Biochemist: A phenylalanine on one helix of the target, an ArsR family transcriptional regulator from Caballeronia, sits among side chains from two helices of a 94-residue minibinder.

The target sequence is: MAQYSQTAQFDVSFAALSDPVRRGVLEQLMRADASVTDLAERFHMTLTGMSKHIGVLERAELVTTEKVGRVRTCKLGSRRLEEESAWIENYRQMWAARFDALDSVIEELKRKEKRDGRKKRE

The starting binder is: SNVPDMTNEDILDEAARIVREAQRIFRKWAAAVETGDDSGAPTEEDLQTLEDGIPYLQEMADVIEDPEIKEAAENAAYMVDFLVIAILTRMLRQ

Folding the sequences together gives this model.
Amino acid sequence: MAQYSQTAQFDVSFAALSDPVRRGVLEQLMRADASVTDLAERFHMTLTGMSKHIGVLERAELVTTEKVGRVRTCKLGSRRLEEESAWIENYRQMWAARFDALDSVIEELKRKEKRDGRKKRE
Amino acid sequence: SNVPDMTNEDILDEAARIVREAQRIFRKWAAAVETGDDSGAPTEEDLQTLEDGIPYLQEMADVIEDPEIKEAAENAAYMVDFLVIAILTRMLRQ
């Protein structure tokens, strides 16, 4: 019951954040408001394509829009991601371990590549 | 893009670089949480550093033939991308 509500909220939030264009839009809006037209130009897409991304962010309450004359201006929404942030932080030790394991794998592959490169020259 | 002659070593070096930047940022952040010192939280500069590394690594992984190296590069990009999401989520909690 409460678990279902929290899971649905997390799904909406992380789906909205899963796209690098939408993350870039949010980062831009953390610095300054921008029109939908300006965002479309900055991210090299059609107005229709950018409007779709803005719609996803609006449904997640991460962005609001306001029409002033003929211009639709985007702003950061008022939703705070406090519960999502806390949930991610609970997995901090797993994150550290996974980054350490990956670093070890990459270093072993680098050692193997140097050995194989020397063999090929012979 | 046109990157015709990336070697396996070049891609592994790039993957190692971004993973170690992610480790540095994450370790500083974890220490800050333990002490309650908000000054150690990831910065916009930290976020930009990670974001700059991801697309290049993904493009490289797409053209790699060696399956172990391809998987390592893909995992690096995936793990760092998730860290970017975590940092942005923290910045948006306020």
């Amino acid at each position: 019951m409460a678990q279902y509500s929290q899971t649905a909220q997390f799904d909406v939030s992380f789906a909205a954040l899963s796209d690098p264009v939408r993350r870039g839009v949010l980062e831009q809006l953390m610095r300054a408001d921008a029109s939908v037209t300006d965002l479309a130009e900055r991210f090299h897409m059609t107005l229709t394509g950018m409007s779709k991304h803005i719609g996803v962010l609006e449904r997640a309450e991460l962005v609001t829009t306001e029409k002033v004359g003929r211009v639709r201006t985007c702003k950061l929404g008022s939703r705070r991601l406090e519960e999502e942030s806390a949930w991610i932080e609970n997995y901090r030790q797993m994150w550290a371990a996974r980054f350490d394991a990956l670093d070890s794998v990459i270093e072993e592959l680098k050692r193997k590549e140097k050995r194989d490169g020397r063999k090929k020259r012979e | 893009s046109n990157v015709p002659d990336m070697t396996n070593e070049d891609i592994l070096d790039e993957a190692a670089r971004i993973v170690r930047e992610a480790q540095r940022i994450f370790r500083k952040w974890a220490a800050a949480v333990e002490t309650g010192d908000d000054s150690g939280a990831p910065t916009e500069e930290d976020l930009q550093t990670l974001e700059d590394g991801i697309p290049y690594l993904q493009e490289m992984a797409d053209v790699i033939e060696d399956p172990e190296i391809k998987e390592a590069a893909e995992n690096a990009a995936y793990m760092v991308d998730f860290l970017v999401i975590a940092i942005l989520t923290r910045m948006l909690r306020q």

Structural biologist: Every structure and binding effect here comes from a prediction of the interface, with nothing measured. Each mutant is compared with the template, the best design so far. Changes are always in the binder, and the partners I name belong to the target.

Biochemist: In helix 1, Asn8 rests against the target's Glu113. What does Asn8His do?

Structural biologist: Predicted binding is reduced. Histidine keeps the contact and adds a hydrogen bond, so the local chemistry doesn't explain it. Far away, the binder's Leu92 loses its backbone hydrogen bond with Leu81, which may contribute.

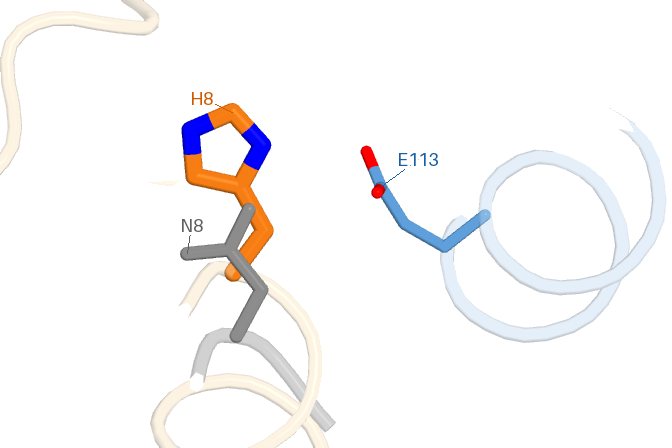
Asn8His beside Glu113, with the old side chain gray, the new one orange and the target's residues blue. Only one of the repeated predictions is pictured each time, with dashes for its possible hydrogen bonds; the text goes by what most predictions agree on, which may be fewer bonds.

Biochemist: Ala76, in helix 3, only grazes Leu102. How about Ala76Phe?

Structural biologist: Computed binding goes down sharply. The ring reaches Phe99, but the binder's Glu68 loses Leu109 and Lys112, and its Asn75 loses Leu102. The bulk probably wedges the helices apart.

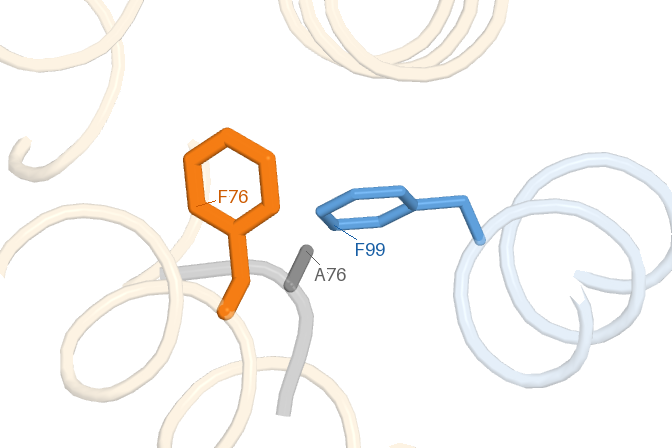
Ala76Phe near target Phe99, with the old binder laid onto the new pose.

Biochemist: And Leu12Val/Thr89Ser? Leu12 lies against Leu109 and Lys110, while Thr89 sits among Leu81, Glu84, Ser85 and Ile88.

Structural biologist: This mutant underperforms badly in silico. Valine keeps both partners, but serine retains only Leu81. Threonine's missing methyl group is a plausible cause, though the changes aren't separated.

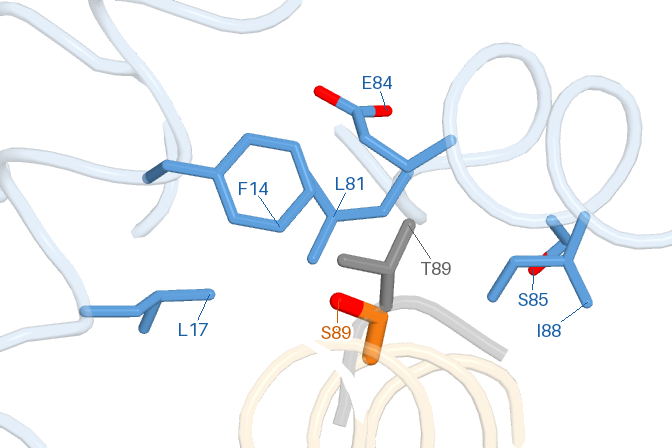
Thr89Ser with target Leu81, Glu84, Ser85 and Ile88.

Biochemist: Ala16 lightly brushes Ile106, Glu107 and Lys110. What happens with Ala16Gly?

Structural biologist: Predicted binding is essentially unchanged. Glycine still skims Ile106, and the alanine methyl apparently contributes little.

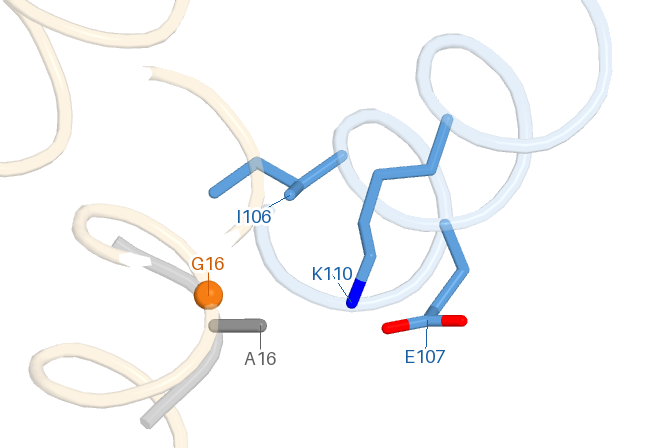
Ala16Gly facing target Ile106, Glu107 and Lys110.

Biochemist: Asp13 forms a salt bridge with Lys110, and Arg20 bridges to Asp103 and Glu107. What about Asp13Ile/Arg20Lys?

Structural biologist: The pair is predicted to weaken binding. Isoleucine touches Lys110 and lysine touches Asp103, but the salt bridges disappear, even though lysine keeps the positive charge. Lost charge pairing at either position could be responsible.

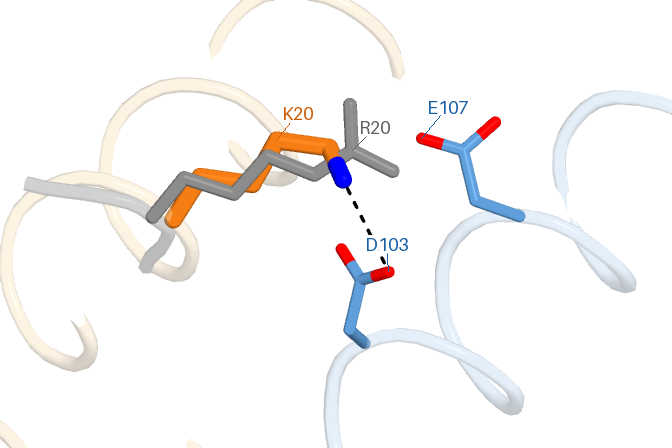
Arg20Lys opposite target Asp103 and Glu107.

Biochemist: What if only the partner of Lys110 changes, with Asp13Gln?

Structural biologist: Computed binding goes down. The neutral glutamine finds no lasting contact, which suggests that aspartate's charge is useful here.

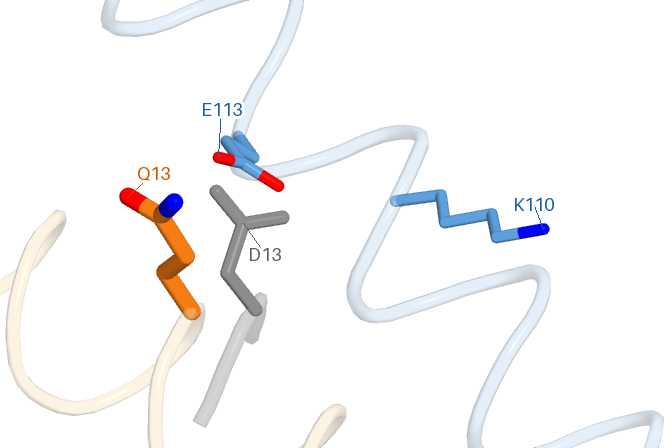
Asp13Gln near target Lys110 and Glu113.

Biochemist: Glu68 leans on Leu109 and pairs with the charge of Lys112. How does Glu68Gln fare?

Structural biologist: It performs about the same in silico. Glutamine loses the salt bridge but keeps Leu109, so this particular charge pair seems dispensable.

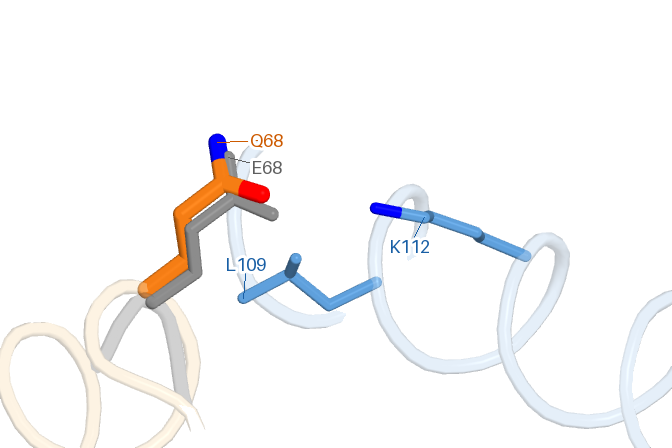
Glu68Gln beside target Leu109 and Lys112.

Biochemist: Asn75 contacts Leu102, and Gln94, at the binder's tail, just reaches Arg80. What comes of Asn75Thr/Gln94Trp?

Structural biologist: Predicted binding is improved, and this becomes the template. Threonine keeps Leu102, while tryptophan lies against Glu82 and hydrogen-bonds through its backbone to Arg80. The binder's Phe26 and Val80 also gain Phe99. The added packing may explain it, but neither change can take the credit alone.

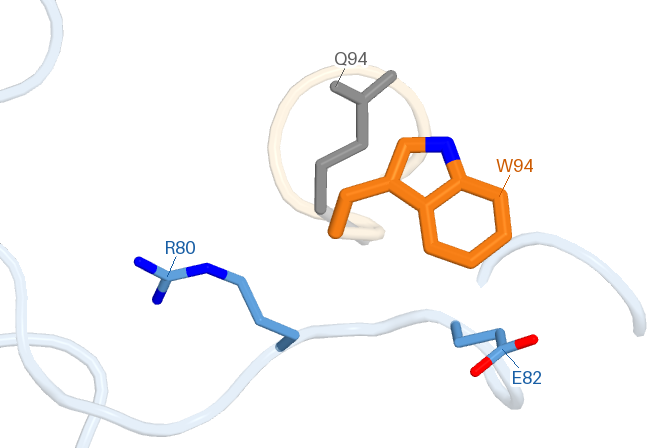
Gln94Trp with target Arg80 and Glu82.

Biochemist: Phe82 rests on Trp95, and Ile85 on Phe14, Leu17 and Arg23. What does Phe82Ile/Ile85Asp give?

Structural biologist: It is expected to reduce affinity greatly. Ile82 still meets Trp95, but Asp85 has no stable partner. A carboxylate probably suits that largely hydrophobic patch poorly, and losing the ring may also cost something.

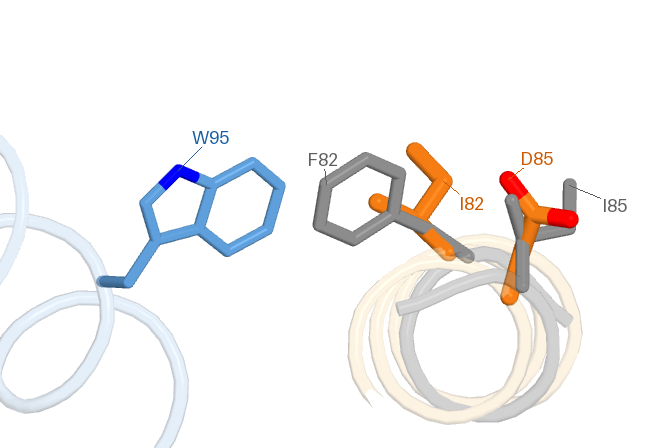
Phe82Ile/Ile85Asp and target Trp95, with the old binder laid onto the new pose.

Biochemist: Back to Thr89, between Leu81, Glu84, Ser85 and Ile88. What about Thr89Tyr?

Structural biologist: It underperforms in silico. Tyrosine extends to Phe10, Ser13 and Leu17 and hydrogen-bonds to the backbone of Phe14. However, the binder's Ile85 loses Arg23, and its Leu88 loses Leu26 and Met30. The ring seems to gain contacts at its neighbours' expense.

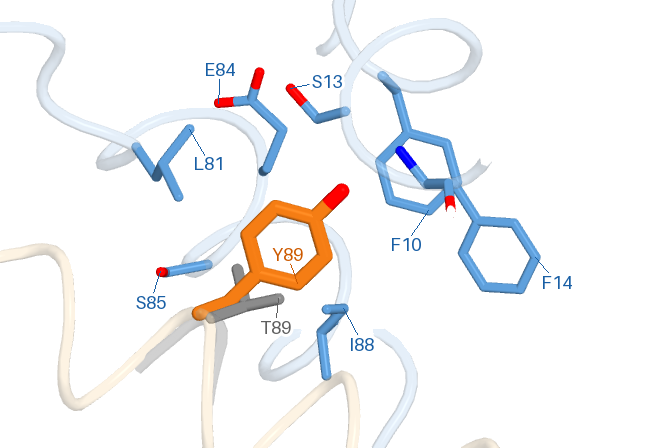
Thr89Tyr among target Phe10, Ser13, Phe14, Leu81 and Ile88.

Biochemist: With Val80 on Phe99 and Phe82 on Trp95, how does Val80Arg/Phe82Ile do?

Structural biologist: Computed binding goes down steeply, and the pose shifts. Arginine lands near Arg23, and isoleucine meets Tyr91 instead of Trp95. Repulsion between the arginines is plausible, but Phe82Ile again has company, so its share is unknown.

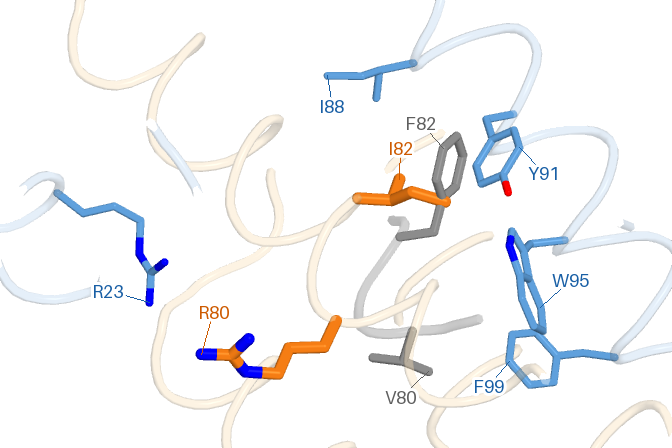
Val80Arg/Phe82Ile with target Arg23, Tyr91, Trp95 and Phe99.

Biochemist: Ile69 makes only glancing contact with Leu109 and Glu113. And Ile69Glu?

Structural biologist: Predicted binding is much reduced. Glutamate touches Leu109 and forms a salt bridge with Lys112, but the binder's Glu68 loses Leu109, and its Gln23 loses a hydrogen bond to Asp100. Perhaps isoleucine helps hold the binder's helices in position.

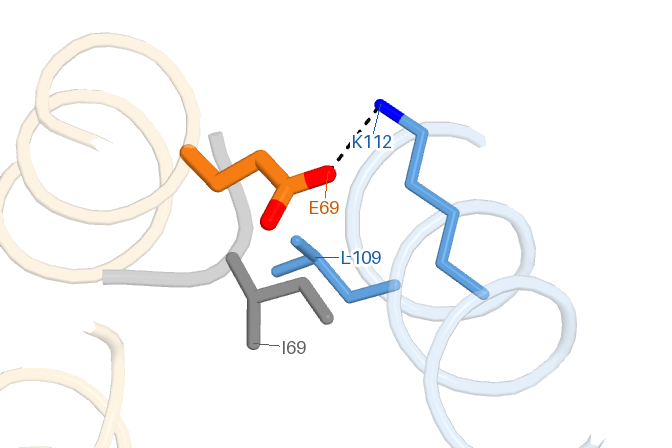
Ile69Glu near target Leu109 and Lys112, with the old binder laid onto the new pose.

Biochemist: Arg20 pairs with Asp103 and Glu107, and Leu47, in helix 2, lies against Glu27. What about Arg20Asn/Leu47Thr?

Structural biologist: This is predicted to weaken binding considerably. The shorter side chains scarcely reach Asp103 and Glu27. I suspect the lost arginine salt bridges, although the threonine may share the blame.

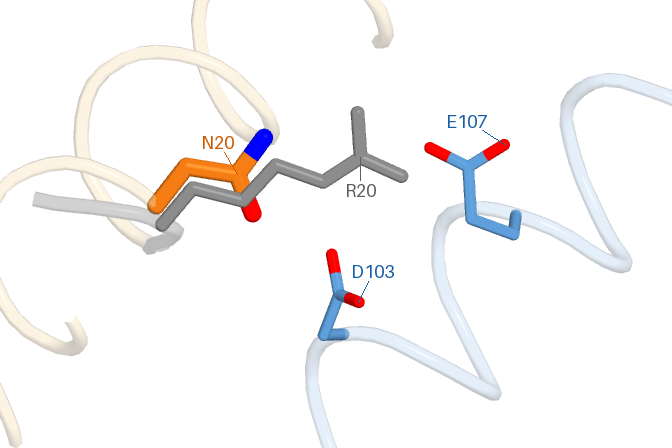
Arg20Asn opposite target Asp103 and Glu107.

Biochemist: Arg93 shares a backbone hydrogen bond with Glu82. What does Arg93Leu do?

Structural biologist: Computed binding goes down. Leucine settles against Leu81 and Glu82 without that bond. Its branched bulk may fit the end of helix 3 awkwardly, but the contacts don't settle the matter.

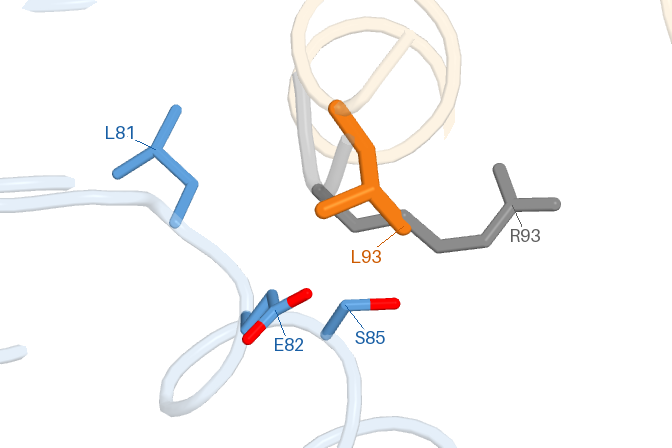
Arg93Leu beside target Leu81, Glu82 and Ser85.

Biochemist: Glu9 contacts Glu113, and Ala16 skims Ile106, Glu107 and Lys110. How about Glu9Ala/Ala16Ser?

Structural biologist: Predicted binding stays about level. Alanine mostly lets go of Glu113, while serine hydrogen-bonds to Glu107. The effects may cancel, or both may be small.

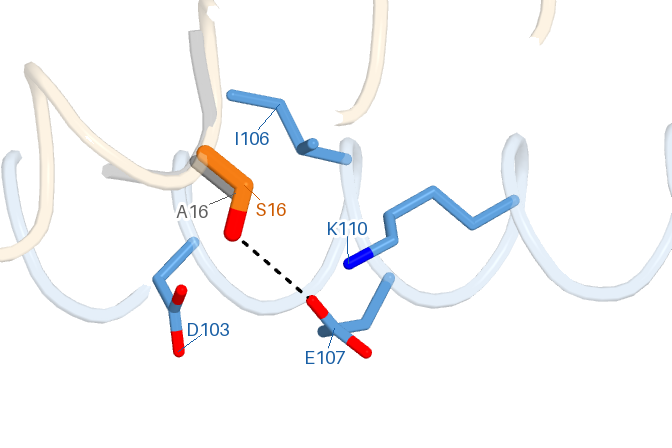
Ala16Ser facing target Asp103, Ile106, Glu107 and Lys110.

Biochemist: The template still has Arg93 and its backbone bond to Glu82. What happens with Arg93Ala?

Structural biologist: It outperforms the template in silico and replaces it. Alanine tucks against Glu82, and the binder's Arg20 lies more snugly on Asp103 and Glu107. Leucine also removes the charge and the bond, so small size is the likelier advantage.

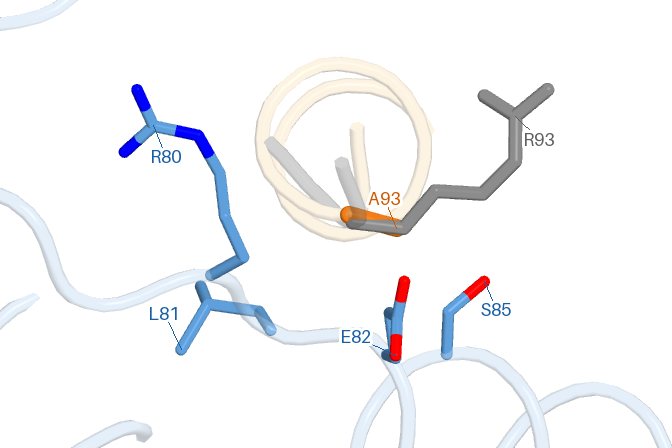
Arg93Ala with target Arg80, Leu81, Glu82 and Ser85.

Biochemist: And Phe82Trp, where the phenyl ring meets Trp95?

Structural biologist: It is expected to enhance affinity, and it is carried forward. Tryptophan keeps Trp95 and also reaches Phe99 in this model. The broader ring probably covers that aromatic surface better.

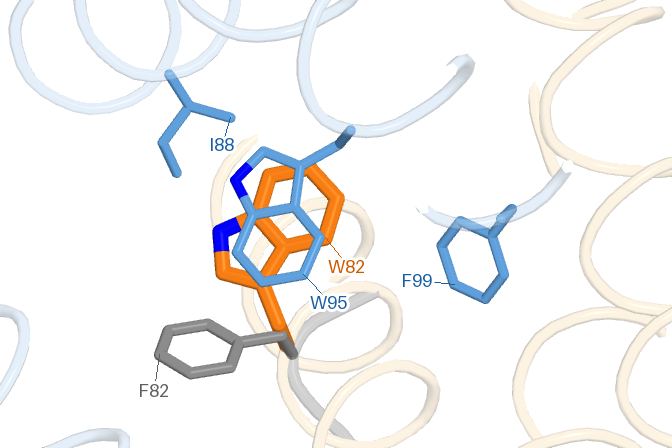
Phe82Trp among target Ile88, Trp95 and Phe99.

Biochemist: Ala93 now sits at the fringe of Arg80, Leu81, Glu82 and Ser85. What of Ala93Leu?

Structural biologist: Predicted binding is strongly reduced. Leucine presses on Arg80, Glu82 and Ser85, but the binder's Leu92 loses its backbone bond with Leu81, and its Trp82 loses Phe99. Again, bulk here seems to disturb how the helix sits.

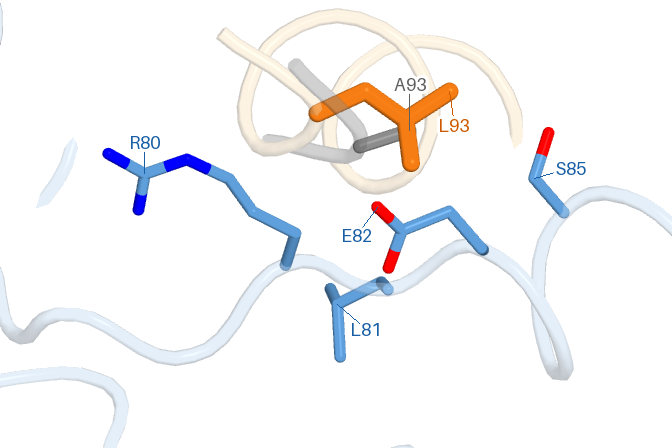
Ala93Leu with target Arg80, Leu81, Glu82 and Ser85.

Biochemist: Glu44 only grazes Arg31, and Trp94 now hardly reaches Arg80. How does Glu44Ser/Trp94Asp fare?

Structural biologist: Computed binding goes up, making this the template. Serine hydrogen-bonds to Glu27, and the binder's Glu51 no longer crowds that like charge. Its Trp29 gains Ile88, Glu89 and Arg92. Aspartate makes little contact with Arg80, though their charges are complementary. Better electrostatics may be the reason, with neither change isolated.

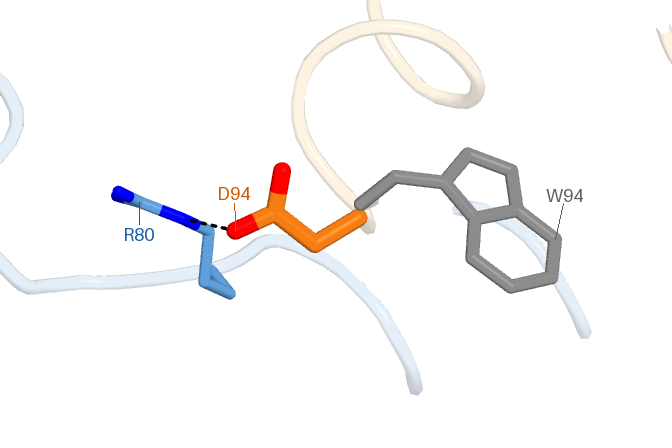
Trp94Asp near target Arg80.

Biochemist: Which design ranks highest overall?

Structural biologist: That one, which far outperforms the start in silico. Relative to the start, it carries Glu44Ser/Asn75Thr/Phe82Trp/Arg93Ala/Gln94Asp.

Its sequence is: SNVPDMTNEDILDEAARIVREAQRIFRKWAAAVETGDDSGAPTSEDLQTLEDGIPYLQEMADVIEDPEIKEAAETAAYMVDWLVIAILTRMLAD

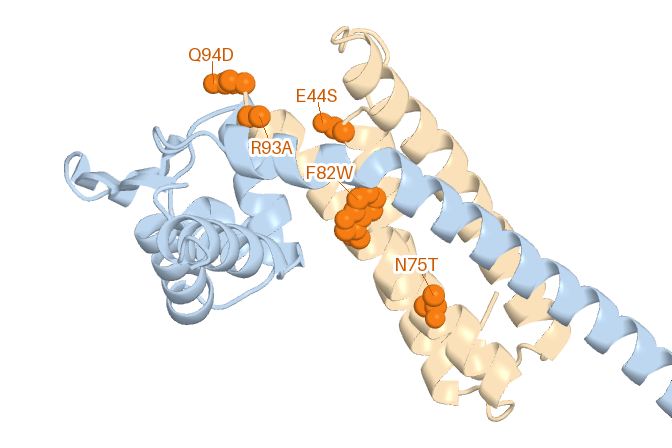
The final complex, with the target pale blue, the binder pale orange and side chains that differ from the start as orange spheres.

Biochemist: So what does this target want from a binder?

Structural biologist: The predictions favor a hydrophobic centre, with the binder's Phe26, Met79, Trp82 and Leu83 covering the surface around Trp95 and Phe99. Tryptophan is preferred to phenylalanine at 82, although in the final model it touches Ile88 and Trp95 and no longer Phe99. Further along helix 3, they favor nonpolar Ile85 on Phe14, compact Thr89, Leu92 with its backbone bonded to Leu81, and a small residue at 93.

Around that centre, they favor keeping Asp13 opposite Lys110 and probably Arg20 opposite Asp103 and Glu107, while the charge of the binder's Glu68 appears optional. Its Ser44, Thr75 and Asp94 have support only from paired changes.

They disfavor phenylalanine at binder position 76, tyrosine at 89, leucine at 93, histidine at 8 and glutamate at 69, and possibly charges at 80 and 85. Several of these add contacts of their own while others are lost, so a side chain is best judged by what happens across the whole modelled interface.